Researcher: The target is a bacterial antibiotic biosynthesis monooxygenase, or possibly one domain of it. The site spans helices, strands and a proline-rich loop.

Target sequence: MYAMTGKLYAKPGKRDQFIQVLLQAAEMVSELPECHMYLVTKDISNEDTISVIEIWDTKEAHDASLKIDEIREIIRGAMPLMGDPPKSVEMEVIGGYGLNL

Starting nanobody, numbered sequentially rather than by an antibody scheme: EVQLVESGGGLVQPGGSLRLSCAASGRTSSLNIMGWFRQAPGQEREFVALIDTETGLTDYSDSAKGRFTISRDNAKNTVYLQMNSLKPEDTGVYFCAAFSIFRPGETYWGQGTQVTVSS

Predicted complex (target, then binder):
């Protein structure tokens, strides 16, 4: 399975609005059987930072989701809320606890 | 690979104007955001202006609004920053960035162009 973490940076005072955009995207993605986890989190120490944690069947399935027009339109709503460019880390799932697949 | 080349920096007096250019080359088709960030000595890099190269929508920092205008020429894969009414606090290195808002982690940066506003 493919995993990624994205670090997203909001403008000051805009993190909650940014999170609402990401939760809309998460709701759309929840209908995709290839997605096993899509978590939106607040950074505890930095008021402007959001982390998203995702688990997918494959990198291809993840990349295909980003071509879906409805998902793209939701994500464009984040442009005016964003400060610094986002960062990500891609990973291979080796094992662990929490996924009952 | 994507390369970004900035130009148009220089020394100007307060109240002056500069026009920055950023030419992109390479595989840019997945990158939907281009724009400008700046860094003063000892400071963190900060957002200045962004443009969505697919839709033409723009966004500006509070300090840039009303003074700076970002524009694009998609045929040349180039974005411009028209900077008017320049102030000493605008001094810094201006970096072009290109990335996708849809796929985090694909951010490309230029090497920067120096802007100095001083009397």
């Amino acid at each position: 399975m493919y995993a990624m973490t994205g670090k997203l940076y909001a403008k000051p005072g805009k993190r909650d609005q940014f999170i609402q955009v990401l939760l809309q995207a998460a709701e759309m993605v929840s209908e995709l059987p290839e997605c096993h986890m899509y978590l939106v989190t607040k950074d505890i120490s930095n008021e402007d930072t959001i982390s998203v944690i995702e688990i997918w069947d494959t990198k291809e399935a993840h990349d295909a989701s980003l071509k879906i027009d409805e998902i793209r339109e939701i994500i464009r709503g984040a442009m005016p809320l964003m400060g610094d460019p986002p960062k990500s880390v891609e990973m291979e799932v080796i094992g662990g606890y929490g996924l009952n697949l | 690979e994507v390369q970004l080349v900035e130009s148009g920096g220089g020394l100007v007096q307060p109240g002056g104007s500069l026009r920055l250019s950023c030419a992109a080359s390479g595989r840019t088709s997945s990158l939907n955001i281009m724009g400008w960030f700046r860094q003063a000595p000892g400071q963190e890099r900060e957002f200045v202006a962004l443009i969505d190269t697919e839709t033409g929508l723009t966004d500006y920092s509070d300090s840039a609004k009303g003074r700076f205008t970002i524009s694009r020429d998609n045929a040349k894969n180039t974005v411009y920053l028209q900077m008017n009414s320049l102030k000493p606090e605008d001094t810094g290195v201006y970096f072009c960035a290109a990335f996708s808002i849809f796929r985090p982690g694909e951010t490309y940066w230029g090497q920067g162009t120096q802007v100095t506003v001083s009397s």

Modeller: All structures and binding outcomes here are computed, with no measurements behind them. Initially, the binder's acidic CDR2 residues pair with target Lys11, Arg72 and Arg76, while CDR3 lies against nonpolar target residues including Leu8, Ile75, Met82 and Pro86.

Researcher: With that as the current lead, what is the expected outcome of swapping binder aspartate 52 to asparagine?

Modeller: Probably diminished binding. The neutral amide still touches target Met79 but cannot keep the salt bridge to Arg76. Binder Glu54 and Phe102 also lose that arginine, suggesting the aspartate helps position it.

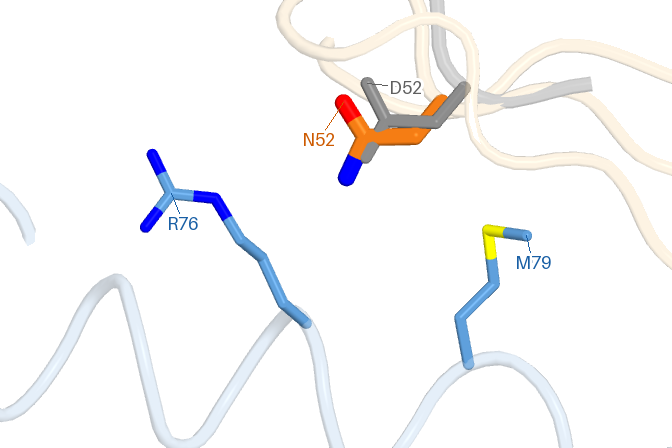
Aspartate 52 to asparagine, with the old side chain gray, the new one orange, and target Arg76 and Met79 blue. These views use one predicted model apiece and draw its polar contacts as dashes; the description keeps to bonds found in a majority of the models.

Researcher: Is combining leucine 57 to asparagine, serine 100 to asparagine and phenylalanine 102 to aspartate deleterious?

Modeller: Yes, it is predicted to be. Phe102 rests against target Arg72, Ile75 and Arg76, whereas aspartate keeps only Ile75. Both asparagines merely graze the target, so losing the ring is a plausible cause, though not an isolated one.

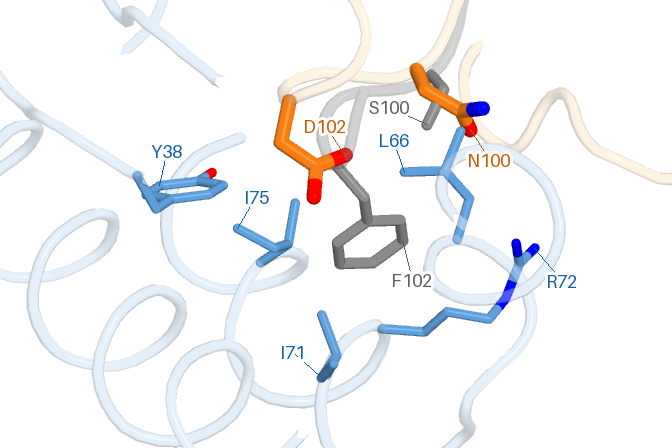
Phenylalanine 102 to aspartate and serine 100 to asparagine near target Leu66, Arg72 and Ile75, with the old binder overlaid on the new pose.

Researcher: How should threonine 55 to isoleucine, aspartate 59 to histidine and serine 100 to arginine compare with the current lead?

Modeller: Likely comparable, so the lead stays. His59 replaces the salt bridge to target Lys11 with a hydrogen bond, and Arg100 pairs with target Asp63. The pose shifts, costing binder Asp52 and Glu54 salt bridges, so gains and losses may cancel.

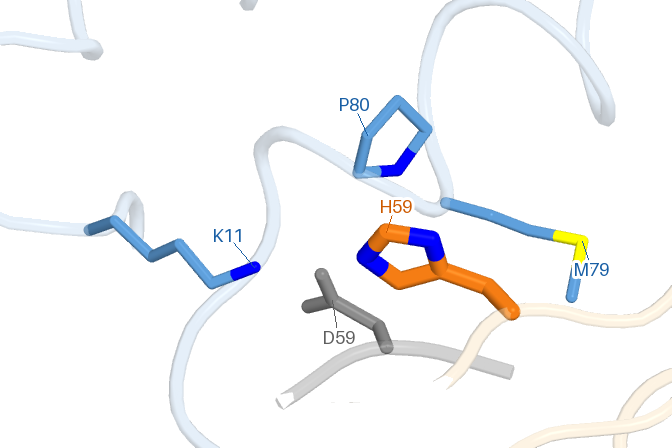
Aspartate 59 to histidine beside target Lys11, Met79 and Pro80.

Researcher: Does a candidate with asparagine 32 to tyrosine, phenylalanine 99 to tyrosine and arginine 103 to aspartate lose affinity?

Modeller: Yes, predicted affinity falls. Reversing the charge at 103 removes salt bridges to target Asp63 and Glu90, and Tyr99 lets go of target Met82. A new hydrogen bond from Tyr32 to target Arg72 apparently cannot compensate.

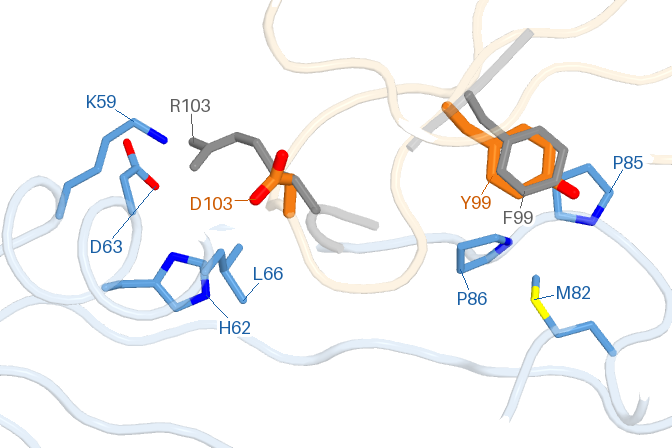
Arginine 103 to aspartate and phenylalanine 99 to tyrosine, with target Asp63, Leu66, Met82 and Pro85.

Researcher: Is a candidate with phenylalanine 99 to arginine, phenylalanine 102 to valine and proline 104 to isoleucine worse than the current lead?

Modeller: Yes, far worse in the prediction. It has no reliable placement, so its contacts cannot be read. Removing aromatic rings from target Ile75 and Met82 while introducing a charge may be responsible.

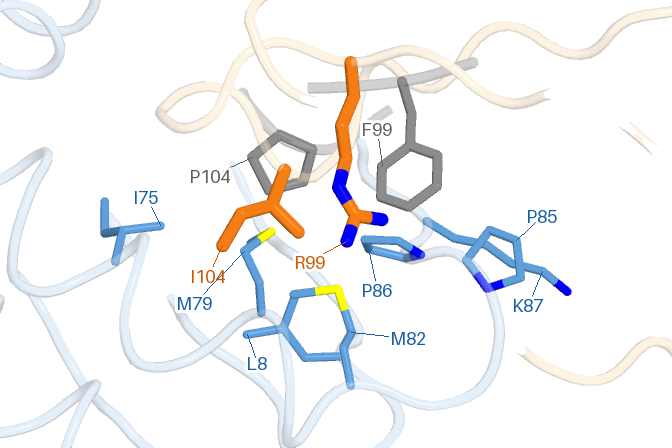
Proline 104 to isoleucine and phenylalanine 99 to arginine, with target Leu8, Met82 and Pro86.

Researcher: How would threonine 58 to serine plus phenylalanine 102 to methionine change the interaction?

Modeller: It would likely weaken it. Position 58 stays peripheral. Met102 keeps target Ile75 but trades Arg72 and Arg76 for Tyr38 and Leu66; a flat ring may suit those arginines better.

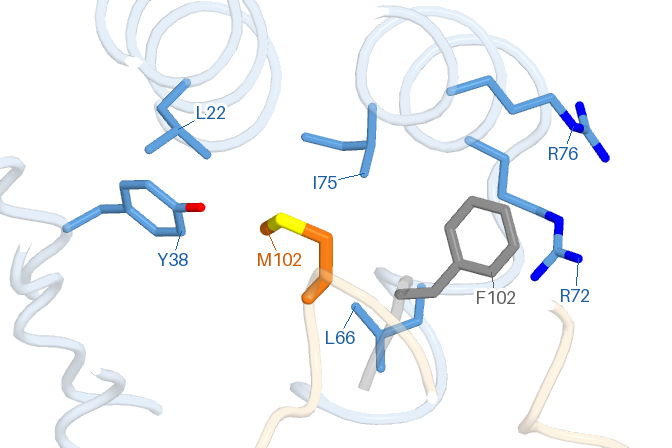
Phenylalanine 102 to methionine among target Tyr38, Leu66, Arg72, Ile75 and Arg76.

Researcher: What is expected from isoleucine 33 to leucine with isoleucine 101 to methionine?

Modeller: Probably improved binding, and this becomes the current lead. Leu33 keeps target Met79 and adds Met82, while Met101 extends beyond target Ile75 and Met82 to Arg76 and Met79. Together they seem to fill this nonpolar patch better.

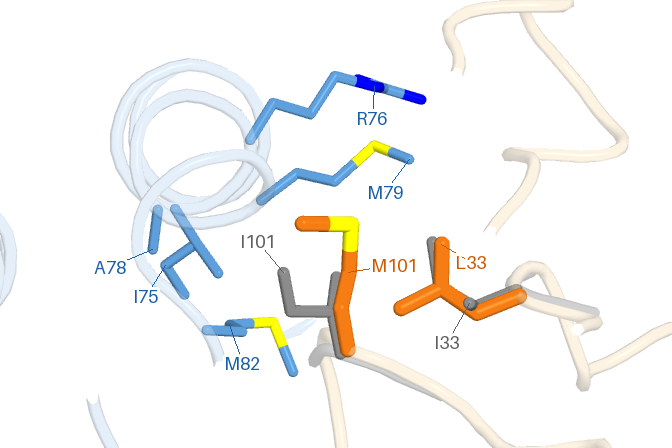
Isoleucine 101 to methionine and isoleucine 33 to leucine, with target Ile75, Arg76, Met79 and Met82.

Researcher: Are threonine 28 to isoleucine, threonine 53 to valine and leucine 57 to isoleucine deleterious together?

Modeller: No, they are predicted to be advantageous, and all carry forward. The contacts don't explain why: before and after, positions 28 and 53 make no lasting contact, and 57 only brushes target Met79.

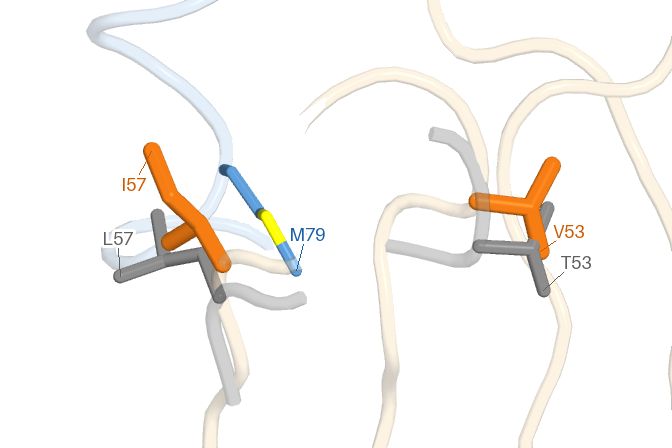
Leucine 57 to isoleucine and threonine 53 to valine, with target Met79.

Researcher: How should phenylalanine 99 to valine plus proline 104 to glutamine fare against the current lead?

Modeller: Binding is likely much impaired. Gln104 keeps the backbone hydrogen bond to target Ser88 but leaves Pro86. Binder positions 33, 99 and 101 all lose target Met82, suggesting that the nonpolar cluster loosens.

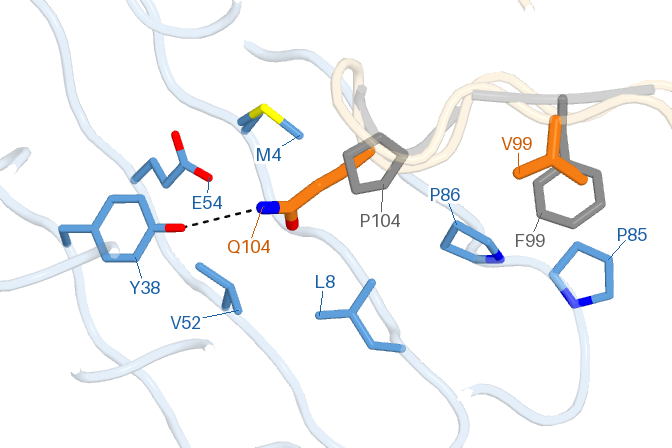
Proline 104 to glutamine and phenylalanine 99 to valine near target Leu8, Pro85 and Pro86.

Researcher: Is affinity lost with leucine 33 to valine, methionine 101 to isoleucine and proline 104 to tyrosine?

Modeller: Yes, computed affinity drops. Tyr104 adds target Met4 and Gly6, but Val33 withdraws from Met82 and scarcely reaches Met79, which Ile101 also loses. The shorter side chains may cost more than tyrosine adds.

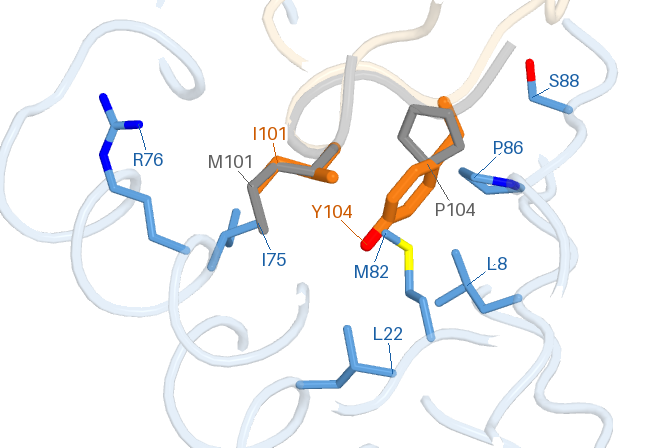
Proline 104 to tyrosine and methionine 101 to isoleucine, with target Leu8, Ile75, Met82 and Pro86.

Researcher: Is the candidate with aspartate 59 to tyrosine and glycine 105 to serine a worse binder?

Modeller: Yes, it is modelled as far worse. Tyr59 gives up the salt bridge to target Lys11 and lies against Arg76 and Met79. The binder shifts, and its Asp52 no longer pairs with target Arg76. Either swap could contribute.

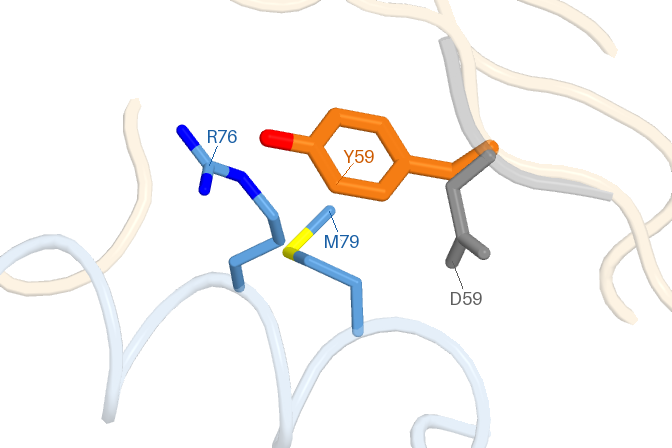
Aspartate 59 to tyrosine near target Arg76 and Met79, with the old binder overlaid on the new pose.

Researcher: How would leucine 33 to isoleucine with aspartate 52 to phenylalanine affect the interaction?

Modeller: It is expected to weaken it greatly, leaving no trustworthy pose. The starting design accommodates Ile33, so suspicion falls on the bulky ring replacing the acidic partner of target Arg76.

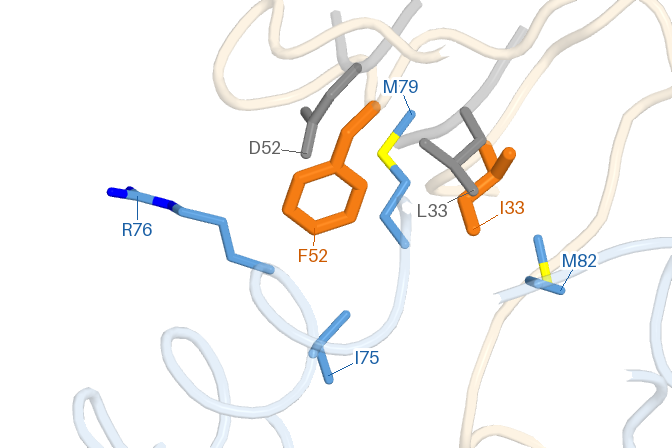
Aspartate 52 to phenylalanine and leucine 33 to isoleucine, with target Arg76, Met79 and Met82.

Researcher: What outcome is expected for serine 100 to threonine plus proline 104 to isoleucine?

Modeller: Probably greatly diminished binding. Position 100 remains marginal, but Ile104 exchanges target Leu8, Pro86 and the Ser88 hydrogen bond for Met4. Binder Arg103 also loses target Asp63. Branching next to the backbone, present in both new residues, may distort CDR3.

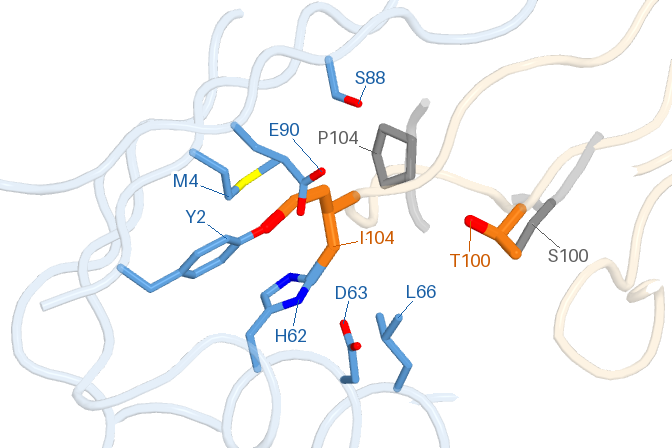
Proline 104 to isoleucine and serine 100 to threonine, with target Met4, Asp63 and Ser88.

Researcher: Is threonine 107 to methionine deleterious?

Modeller: Yes, severely, according to the prediction. Either residue touches target Pro85, and elsewhere binder Phe47 loses target Lys11. That hardly explains so large a drop.

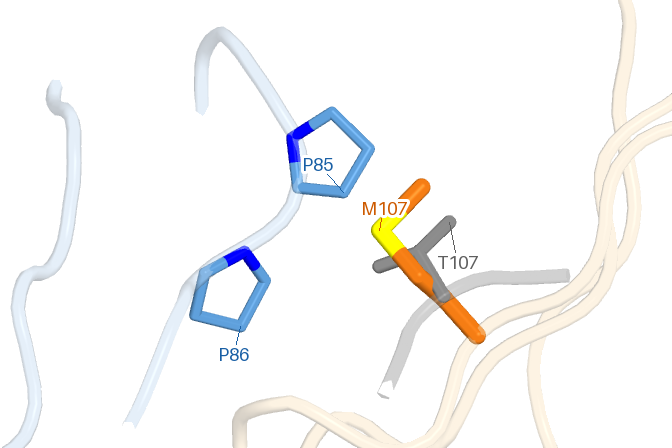
Threonine 107 to methionine beside target Pro85 and Pro86.

Researcher: How should proline 104 to leucine compare with the current lead?

Modeller: Binding is likely improved, and the swap is kept. Leucine retains target Leu8, Pro86 and the backbone hydrogen bond to Ser88, although binder Arg103 loses target Glu90. No new partner explains the gain; leucine, branching farther out than isoleucine, may fill the space without disturbing the backbone.

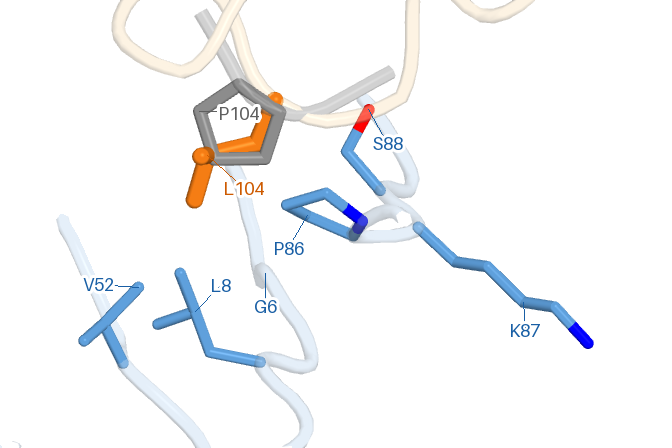
Proline 104 to leucine among target Leu8, Val52, Pro86 and Ser88.

Researcher: Does aspartate 59 to arginine cost affinity?

Modeller: Yes, the predicted loss is large. A salt bridge to target Lys11 becomes a meeting of positive charges, which apparently outweighs new hydrogen bonds to the target backbone at Met82 and Gly83.

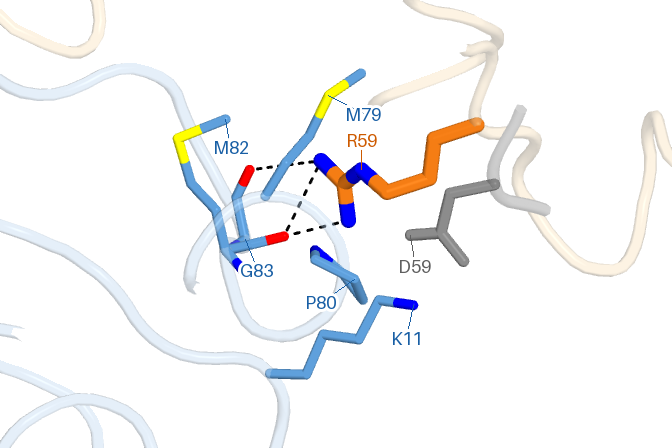
Aspartate 59 to arginine with target Lys11, Met79, Met82 and Gly83.

Researcher: Is glycine 105 to aspartate worse than the current lead?

Modeller: Yes, modelled binding is worse. Glycine only skims the target. Aspartate gains a backbone hydrogen bond to target Ser88 but sits near Glu90, where repulsion probably dominates.

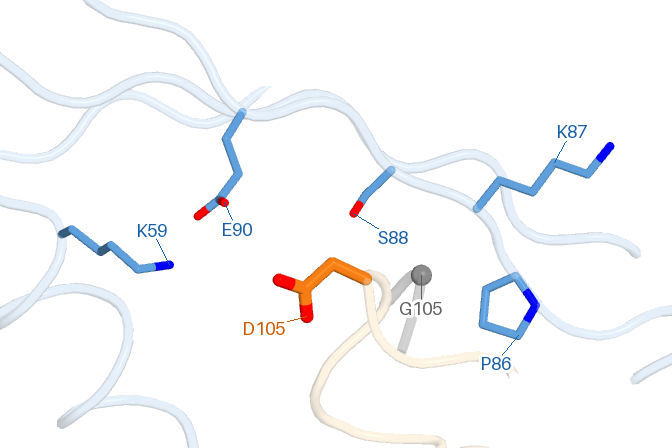
Glycine 105 to aspartate near target Lys87, Ser88 and Glu90.

Researcher: How would aspartate 59 to phenylalanine plus threonine 107 to alanine change the interaction?

Modeller: It is predicted to weaken it sharply. Ala107 still touches target Pro85, while Phe59 trades the Lys11 salt bridge for target Met79 and Pro80. Losing that charge pair may matter most, though the swaps are not separated.

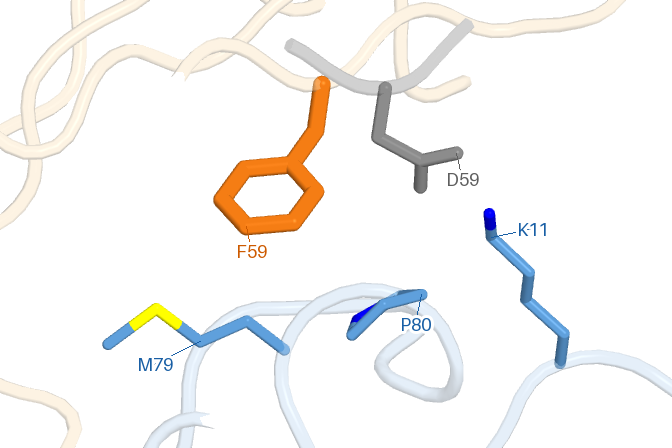
Aspartate 59 to phenylalanine beside target Lys11, Met79 and Pro80.

Researcher: Which candidate is best overall?

Modeller: The one carrying Ile28, Leu33, Val53, Ile57, Met101 and Leu104. Its predicted binding is far better than the start's, and its interface is modelled with confidence.

Final sequence: EVQLVESGGGLVQPGGSLRLSCAASGRISSLNLMGWFRQAPGQEREFVALIDVETGITDYSDSAKGRFTISRDNAKNTVYLQMNSLKPEDTGVYFCAAFSMFRLGETYWGQGTQVTVSS

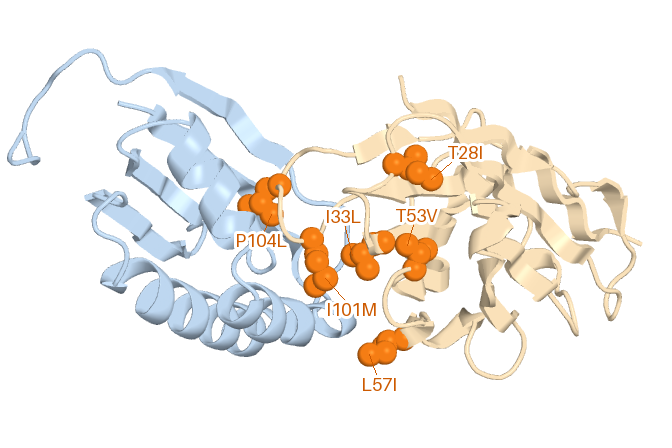
The final complex, with the target pale blue, the binder pale orange and side chains that differ from the start as orange spheres.

Researcher: What does this target want from a binder?

Modeller: The predictions favor nonpolar packing bordered by complementary charges. Binder Leu33 and Met101, favored as a pair, cover target Met79 and Met82. Phe102 lays a ring against target Arg72, Ile75 and Arg76, while Phe99, Thr107 and framework Phe37 and Trp109 surround target Pro85. Position 104 does best as leucine, touching target Leu8 and Pro86 with its backbone bonded to Ser88.

Around them, binder Asp52 and Glu54 meet the target's arginines, Asp59 meets its Lys11, and Arg103 meets its Asp63. The predictions disfavor neutralizing 52, a positive charge at 59, an acid at 105 and methionine at 107. Less certainly, because other swaps accompany them, they also disfavor replacing Phe99, Phe102 or Arg103, putting phenylalanine or tyrosine at 59, and putting isoleucine at 104.